# Reading an antibody interface with RecA

The starting design is an antibody Fv set against strands, loops and a neighbouring helix of RecA, the bacterial DNA recombination protein.

Target sequence: MYGEGISKVGELVDLGVTAGVVEKSGSWYSYNGERIGQGRDKAKEFLKLNGDMANAIEAAIRANAGLIAAKITVAPTADESDD

Starting design: VH: EVQLVQSGPELKKPGASVKVSCKASGYPFKELLINWVRQAPGQGLEWMGWIDADTAKPTYADDFKGRFVFSLDTSVSTAYLQISSLKAEDTAVYYCERILGPGNWGQGTLVTVSS VL: DIQVTQSPSSLSASVGDRVTITCITSTDIGRGLNWYQQKPGKVPKLLISGGYYLRPGVPSRFSGSGSGTDFTLTISSLQPEDVATYYCLQWYSKPDTFGQGTKVEIK

The two are predicted to dock like this:
């Protein structure tokens, strides 16, 4: 089995687009206005080589999921009580 | 850290050729997209095109189709801009730039074409 | 080709003034616009990517905004070190296109 990081990073592009964190304009993929690749495969390779950005994208996806969950169930506390 | 280091200034006569180099370090070379940008003295920035270091496929702006050739030498992680049949109006600073991520710039190469 | 019109071509303002620079594109480019700063004798530096994303290390007095075809770079309180020429670049559709530049000076 390849390392988990490679498989996980490959999913980040697709999950990022679905979550609205990664933008797709024609053939360009971008994050926060930075171009990360022309085409899906190039964007995946970019994130494999740029771990800080991959981590930021994952955190943003989780934040969007956490926000949706909090809105459905109960508003989270303001401190670090969630997790 | 990605660095782009360009070759030094060039003084040429009209009709000659020049080859500007842009050596990349700090990142896998084949993963780079390299822009070329021109700035004539006292003028603005002008996009010339880019080259994909993976495929070696160049893309040129319309005004730069012809005398301007982008190429690579992957063995030394270097992109090149070759300008043939130099004209006085080719006098400019030529920059290479990494397209993706933070947009790292080379320091520029002054090419002067004077008779 | 997408046309990019940047205005004004130059401006002179006092330290502390609010400065605005605009780029207007010939078609809707979404968020595909960058702002660059070029100080005299230096290479260009990316300030804002994607219309409004402030780059790390860029002072918070810089901001970008826009809607469709109209994009604005704002310096909320001009400082002496902000003397530079500012360029926008559209990258939504090739060919990538720079604006003509705006030279900013201190009175």

Heavy-chain residues carry the prefix H:, light-chain residues L:, and target residues none. Numbering runs sequentially along each chain and follows no antibody scheme. All structures and binding effects here are model predictions, and experiments might show otherwise.

CDR-H3 lies along a target strand: H:I99 touches W28 and R35, H:L100 rests against R35, I36 and F46, and H:G101 forms a backbone hydrogen bond with R35. H:L33 and H:W50 also meet W28, while L:W91 and L:D96 approach R35. The heavy chain reaches the helix around K42, E45 and L49, and the light chain spreads over E23, S25 and N32 to E34.

Each design is compared with the reference, the best design up to that point, which begins as the starting design.

## Around the R35 strand

Problem: How does H:L100Y + L:R31Y + L:Y53L, spanning CDR-H3, CDR-L1 and CDR-L2, compare with the reference?

Solution: It scores far below, and is set aside. The changes replace the leucine against I36 and F46, the arginine paired with E23, and the tyrosine over N32 and G33. The variant cannot be placed reliably, so its new contacts are unknown and no single change can be blamed.

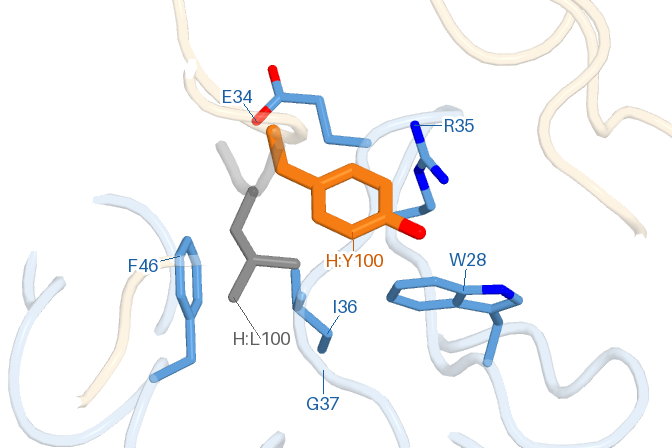
H:L100Y laid onto the reference pose near W28, R35, I36 and F46, with the old side chain gray, the new one orange and target residues blue. Here and below, any dashes link polar atoms that lie close in one sampled model; the description keeps to bonds found in a majority of the models.

Problem: What does H:G101N do in CDR-H3?

Solution: Predicted affinity falls, and the reference stays. The glycine bonds backbone to backbone with R35, while the asparagine variant has no dependable pose. Such a close approach may leave little room for a side chain.

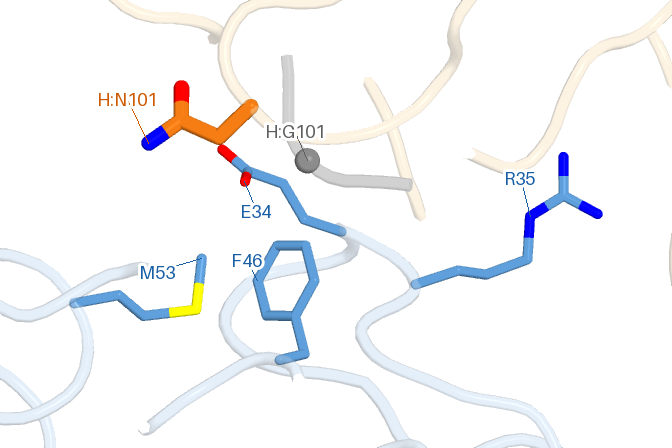
H:G101N laid onto the reference pose near E34, R35 and F46.

Problem: What follows from L:W91K in CDR-L3?

Solution: The result is a large predicted loss, so tryptophan stays. Its ring lies against R35, a favorable arrangement for an aromatic group and a cation. Lysine's placement is uncertain, but it plausibly gives up that surface and brings a positive charge near the arginine.

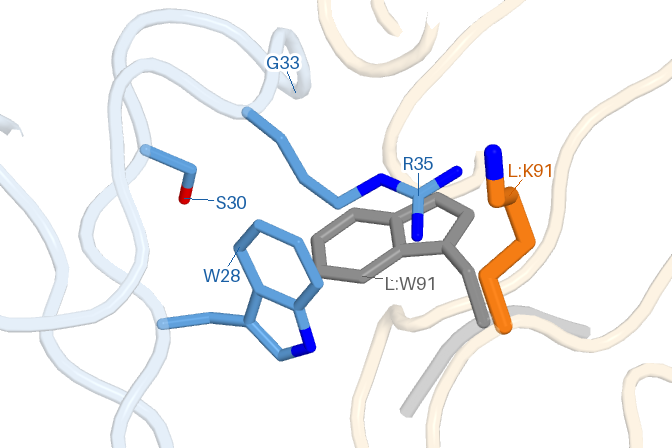
L:W91K laid onto the reference pose near W28, S30 and R35.

Problem: How does L:D96E, also in CDR-L3, fare?

Solution: Predicted affinity rises sharply, and this design becomes the reference. Both aspartate and glutamate form a salt bridge with R35, so the contacts alone do not explain the gain. Glutamate's extra methylene may let the charges meet with less strain.

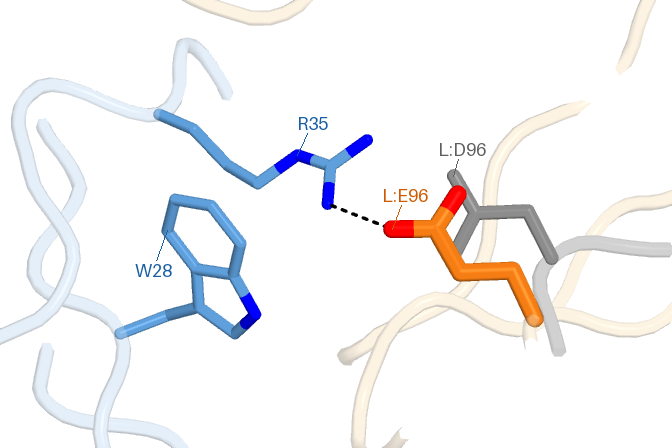
L:D96E with target W28 and R35.

## The helix and the rim

Problem: What is the effect of H:E31K + L:S93E, in CDR-H1 and CDR-L3?

Solution: The pair is predicted to strengthen binding, and both changes carry forward. H:E31 touches L49 and, in the starting design, sits near the like-charged E45. Lysine keeps the L49 contact and adds packing and a salt bridge with E45. Neither L:S93 nor L:E93 touches the target consistently here. The charge reversal is the likelier cause, although it is not tested alone.

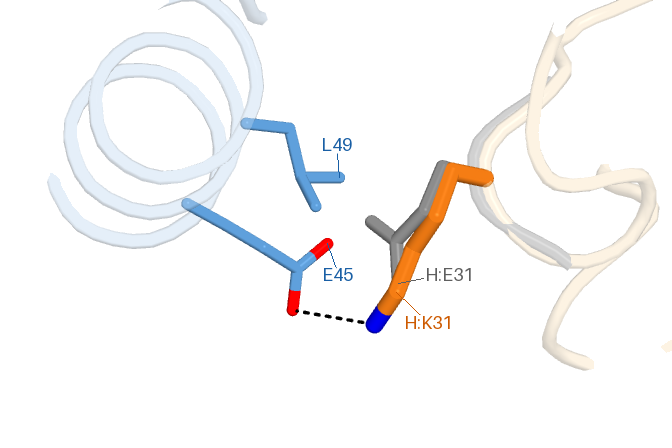
H:E31K with target E45 and L49.

Problem: Where does H:A56G + H:G103S + L:Y52R, in CDR-H2, CDR-H3 and CDR-L2, leave the design?

Solution: Predicted affinity is about the same, and the reference stands. None of the original residues has a lasting target contact, nor do the new heavy-chain ones. L:R52 gains a salt bridge to E23, while H:W50 loses Q38 and H:I99 loses W28. These effects may cancel, or an exposed ion pair may simply add little.

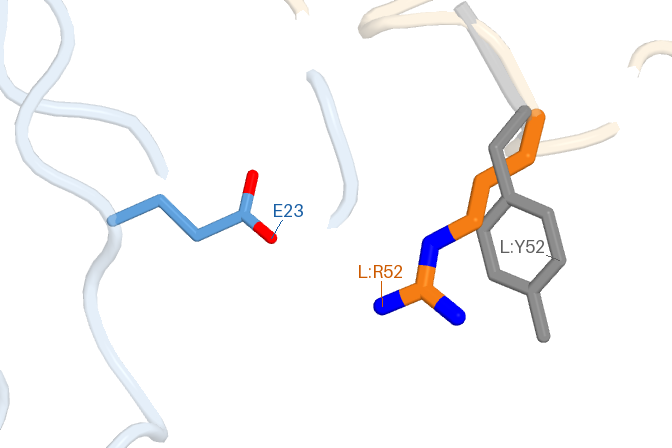
L:Y52R with target E23.

## The light chain over E23 to R35

Problem: How does L:Y53L + L:W91L, with leucines in CDR-L2 and CDR-L3, score?

Solution: Predicted affinity is much lower, and neither change is kept. In this reference, L:Y53 hydrogen bonds to E23 and covers N32 and G33; leucine retains only N32. L:W91 spans S25, W28 and R35 and makes a backbone hydrogen bond with W28; leucine retains only R35. The salt bridge from L:R31 to E23 also disappears. Hydrophobicity alone seems a poor substitute for these broad rings.

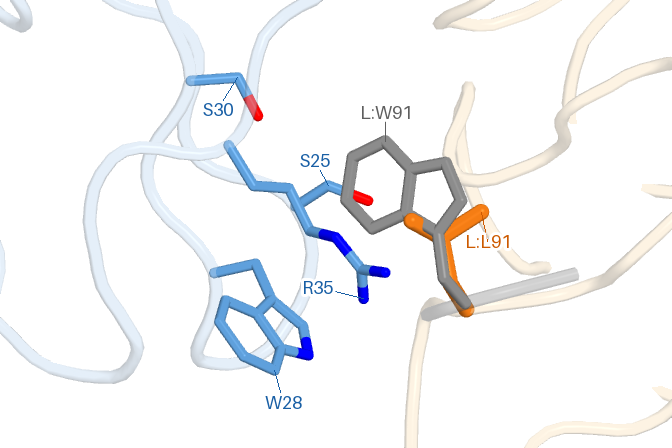
L:W91L with target S25, W28, S30 and R35.

Problem: What happens with H:R98N + L:W91M, one change in each CDR3?

Solution: Predicted affinity falls steeply, leaving the reference in place. H:R98 only grazes F46, whereas L:W91 ties together S25, W28 and R35. No trustworthy pose shows what the replacements do. Losing the tryptophan is a likely factor, but H:R98 could also help shape its loop.

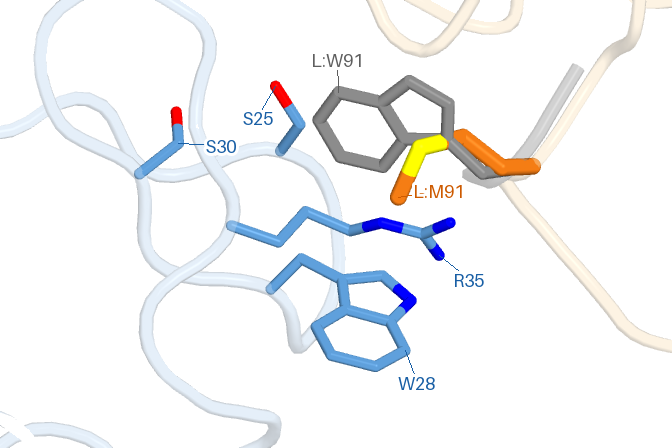
L:W91M laid onto the reference pose near S25, W28 and R35.

Problem: How does L:G30E + L:Y52K + L:P95S, touching each light-chain CDR, compare?

Solution: It scores above the reference and replaces it. None of the old residues holds a target contact. L:E30 now rests on S25 and hydrogen bonds to the G26 backbone, L:K52 just brushes E23, and L:S95 stays clear. L:E93, already present, now meets G26 and hydrogen bonds to both the side chain and backbone of S27, although H:W50 loses Q38. A better grip on this loop may explain the gain, with the credit undivided among the changes.

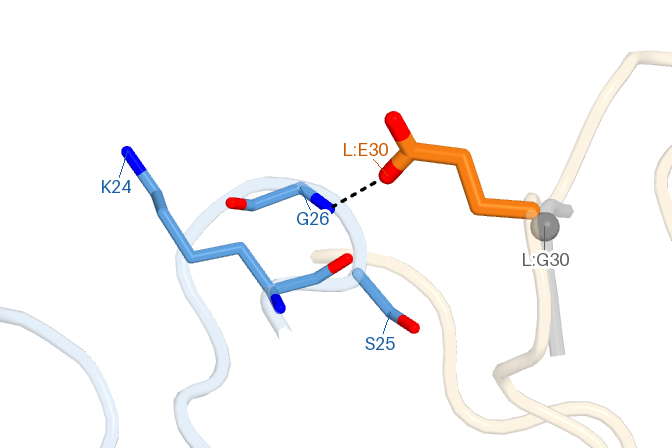
L:G30E with target K24, S25 and G26.

Problem: What does L:Y53L + L:W91Q do?

Solution: It brings a predicted loss and is dropped. L:L53 still covers N32 and G33 but gives up tyrosine's packing and hydrogen bond with E23. L:Q91 touches W28 and R35 and hydrogen bonds to R35, yet loses S25 and the backbone bond with W28. The new polar contact apparently cannot repay what the rings supply.

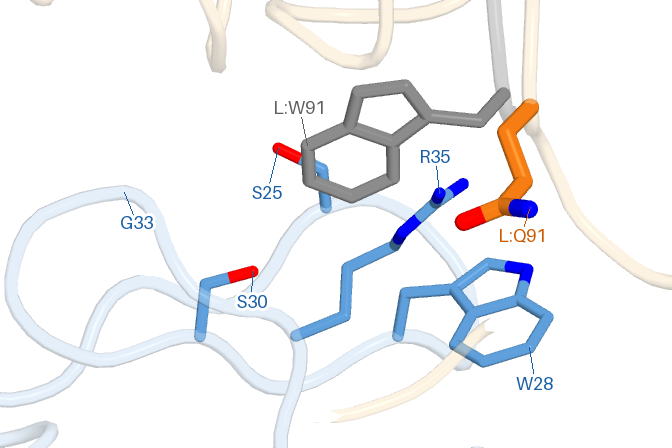
L:W91Q with target S25, W28 and R35.

## CDR-H3 and the surrounding contacts

Problem: How does the design respond to H:G101D?

Solution: Predicted affinity is lower, so glycine remains. The backbone bond with R35 is lost, and the aspartate sits near the like-charged E34. L:Y53 also stops packing on E23, and L:R55 loses its bond to the N32 backbone. Repulsion may contribute, but neutral asparagine also scores below glycine, which suggests a need for glycine's small size or flexibility.

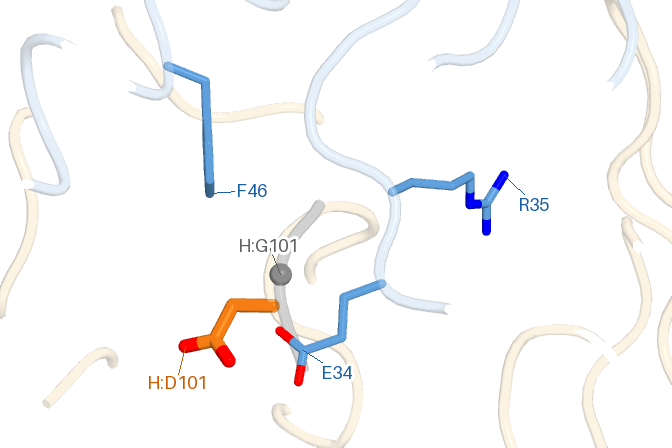
H:G101D with target E34, R35 and F46.

Problem: What comes of H:L100F + L:R55F + L:Y92F, with phenylalanines in CDR-H3, CDR-L2 and CDR-L3?

Solution: The combination is predicted to weaken binding and is not retained. H:F100 keeps I36 and F46, reaches W28 and G37, and lets go of R35. L:F92 lies on S25 and G26 just as tyrosine does. L:F55 loses arginine's salt bridge to E34 and hydrogen bond to the N32 backbone, with nothing in return. That is the most visible cost, though it is not isolated.

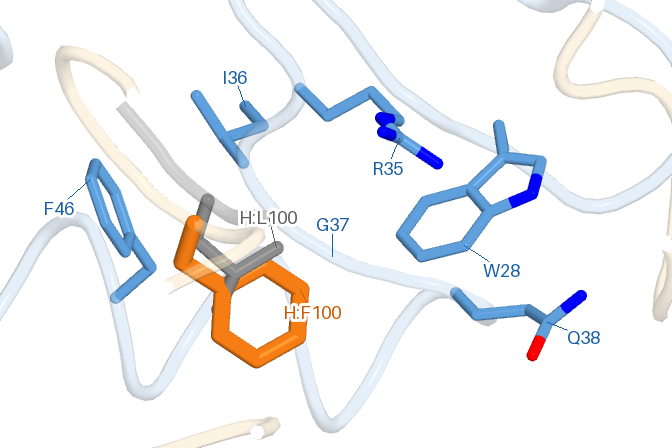
H:L100F with target W28, R35, I36, G37 and F46.

Problem: What is the outcome of L:K94S in CDR-L3?

Solution: Predicted affinity is essentially unchanged, and lysine is kept. It makes only a glancing contact with Q38, whereas serine forms a hydrogen bond there. The new bond may do little more than replace one with water.

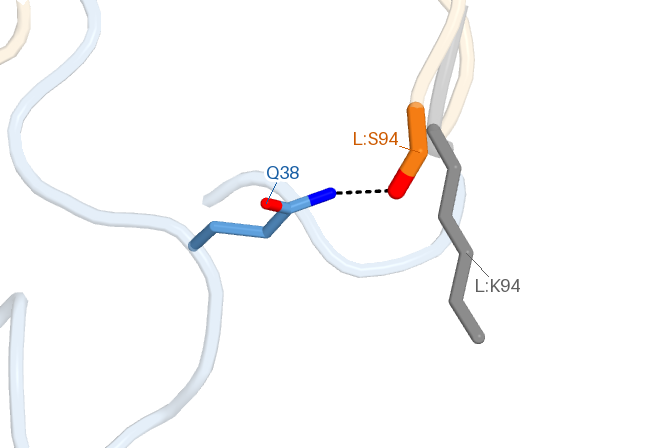
L:K94S with target Q38.

Problem: How does L:S49R + L:Y92T, in the framework and CDR-L3, fare?

Solution: This design scores well below the reference, a large predicted loss, and is discarded. L:S49 sits against G33 and hydrogen bonds to its backbone; arginine trades that bond for packing and a salt bridge with E34. L:T92 makes a backbone bond with W28 but leaves S25 and G26. Elsewhere, H:G101 loses its bond with R35, L:E30 its bond with G26, and H:I99 its contact with W28. A bulky arginine in a close-fitting spot, the missing ring, or both may shift the interface.

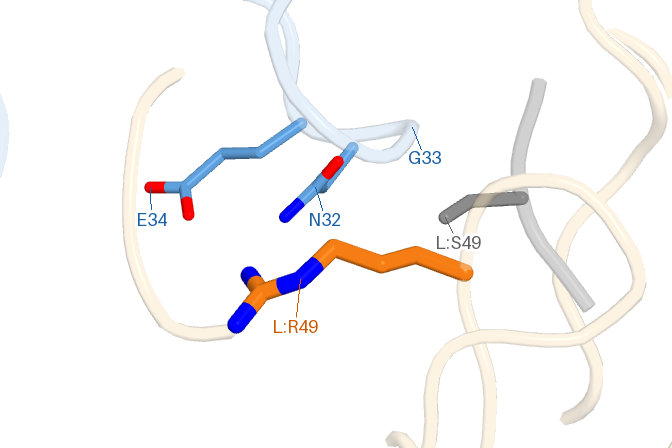
L:S49R with target N32, G33 and E34.

Problem: What does H:Y27M + H:L33D + H:L100F, in CDR-H1 and CDR-H3, produce?

Solution: Predicted affinity falls a long way, and the reference holds. H:M27 lacks tyrosine's hydrogen bond to N50, and H:D33 loses leucine's contact with W28. H:F100 adds W28 and G37 to the leucine's partners, but H:W50 leaves W28, and both H:I99 and H:G101 lose their hold on R35. A charge in the hydrophobic surroundings of W28 is a plausible culprit, though the other changes may share the cost.

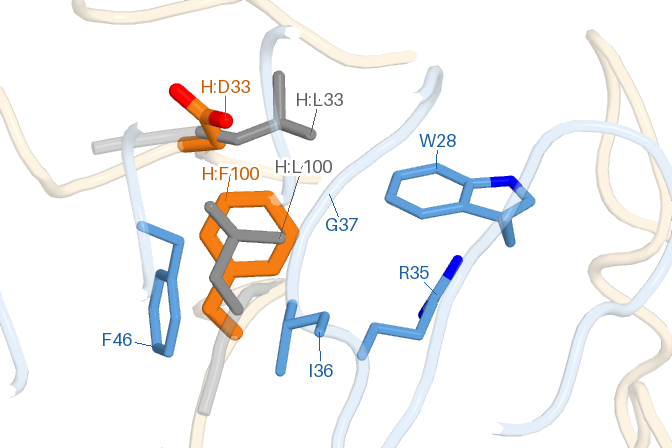
H:L100F and H:L33D with target W28, R35, I36 and F46.

## Partners of R35 and G33

Problem: What is predicted for L:W91D alone?

Solution: Predicted affinity falls, and the change is dropped. Aspartate touches R35 and forms a salt bridge with it, but gives up tryptophan's contacts with S25 and W28. L:E30 gains a hydrogen bond to S25. Even a complementary charge seems worth less here than a ring that reaches across the strands.

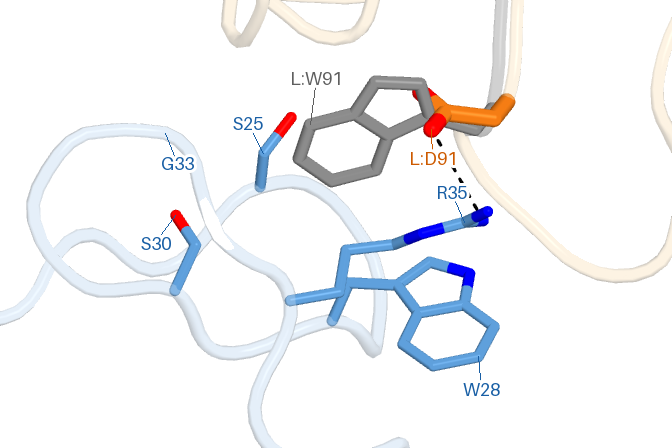
L:W91D with target S25, W28 and R35.

Problem: How does H:I99S + L:G50S + L:R55D, in CDR-H3 and CDR-L2, compare?

Solution: Predicted affinity is far lower, so nothing carries forward. H:I99 fits against W28 and R35, while serine scarcely reaches R35. L:D55 loses arginine's bonds with E34 and N32. L:S50 turns glycine's faint contact with G33 into packing and a hydrogen bond to its backbone, which apparently cannot offset the other changes.

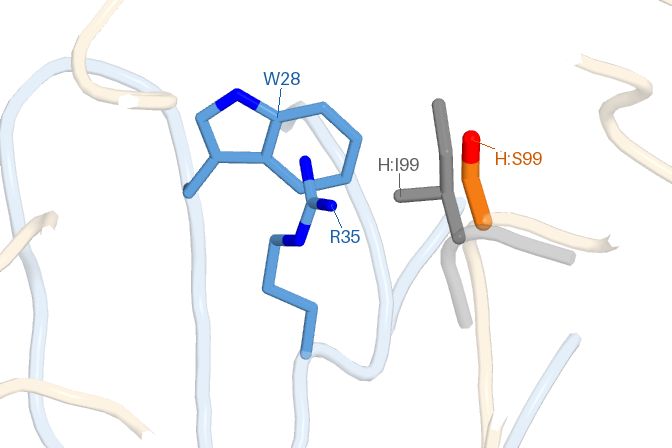
H:I99S with target W28 and R35.

Problem: What is the effect of H:D52E + L:G50S, one change in each CDR2?

Solution: The design scores about level with the reference, which stays. H:E52 loses aspartate's salt bridge with K42, so lengthening an acid does not always preserve its pairing. L:S50 only skims S30 and G33. The backbones of L:I29 and L:R31 gain bonds to S25 as L:Y92 leaves it, perhaps balancing the losses. This result also suggests that L:G50S is not the main cause of the previous design's predicted loss.

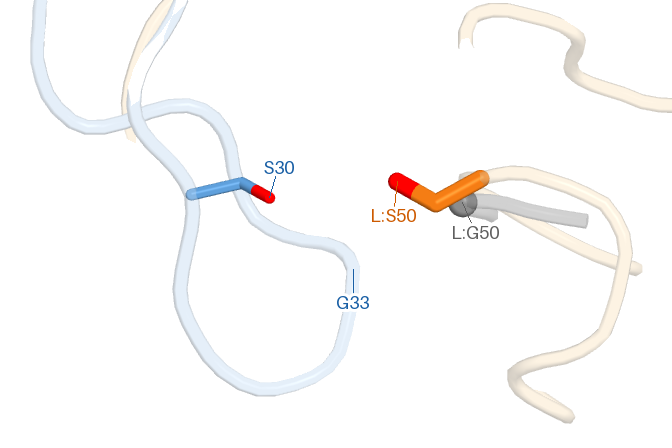
L:G50S with target S30 and G33.

## What the target favors

The best design carries H:E31K + L:G30E + L:Y52K + L:S93E + L:P95S + L:D96E. Its predicted affinity is far higher than that of the starting design, and its interface is modelled with confidence.

Final design: VH: EVQLVQSGPELKKPGASVKVSCKASGYPFKKLLINWVRQAPGQGLEWMGWIDADTAKPTYADDFKGRFVFSLDTSVSTAYLQISSLKAEDTAVYYCERILGPGNWGQGTLVTVSS VL: DIQVTQSPSSLSASVGDRVTITCITSTDIERGLNWYQQKPGKVPKLLISGGKYLRPGVPSRFSGSGSGTDFTLTISSLQPEDVATYYCLQWYEKSETFGQGTKVEIK

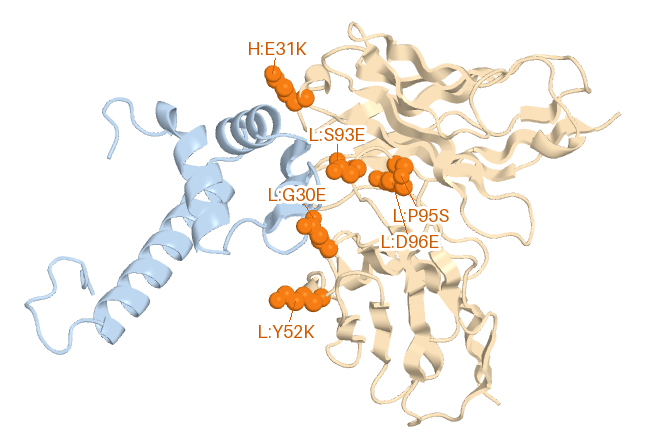
The final complex, with the target pale blue, the binder pale orange and side chains that differ from the start as orange spheres.

The predictions favor a binder built around W28 and R35. Single changes give the clearest guidance: tryptophan at L:91 to span both residues, glycine at H:101 for the backbone bond, and glutamate over aspartate at L:96 to pair with R35.

Combined changes give less certain support for hydrophobic side chains at H:33 and H:99 beside W28, and for leucine at H:100 against I36 and F46. Around this core, the predictions favor lysine at H:31 for E45, arginine at L:55 for E34, tyrosine at L:53 for E23, a small serine at L:49 by G33, and glutamates at L:30 and L:93 with an aromatic at L:92 for the S25 to S27 stretch.

They disfavor replacing L:W91, adding a side chain at H:101, and making the hydrophobic partners of W28 polar. An extra salt bridge or hydrogen bond brings no assured predicted gain, especially when the core contacts are disturbed along the way.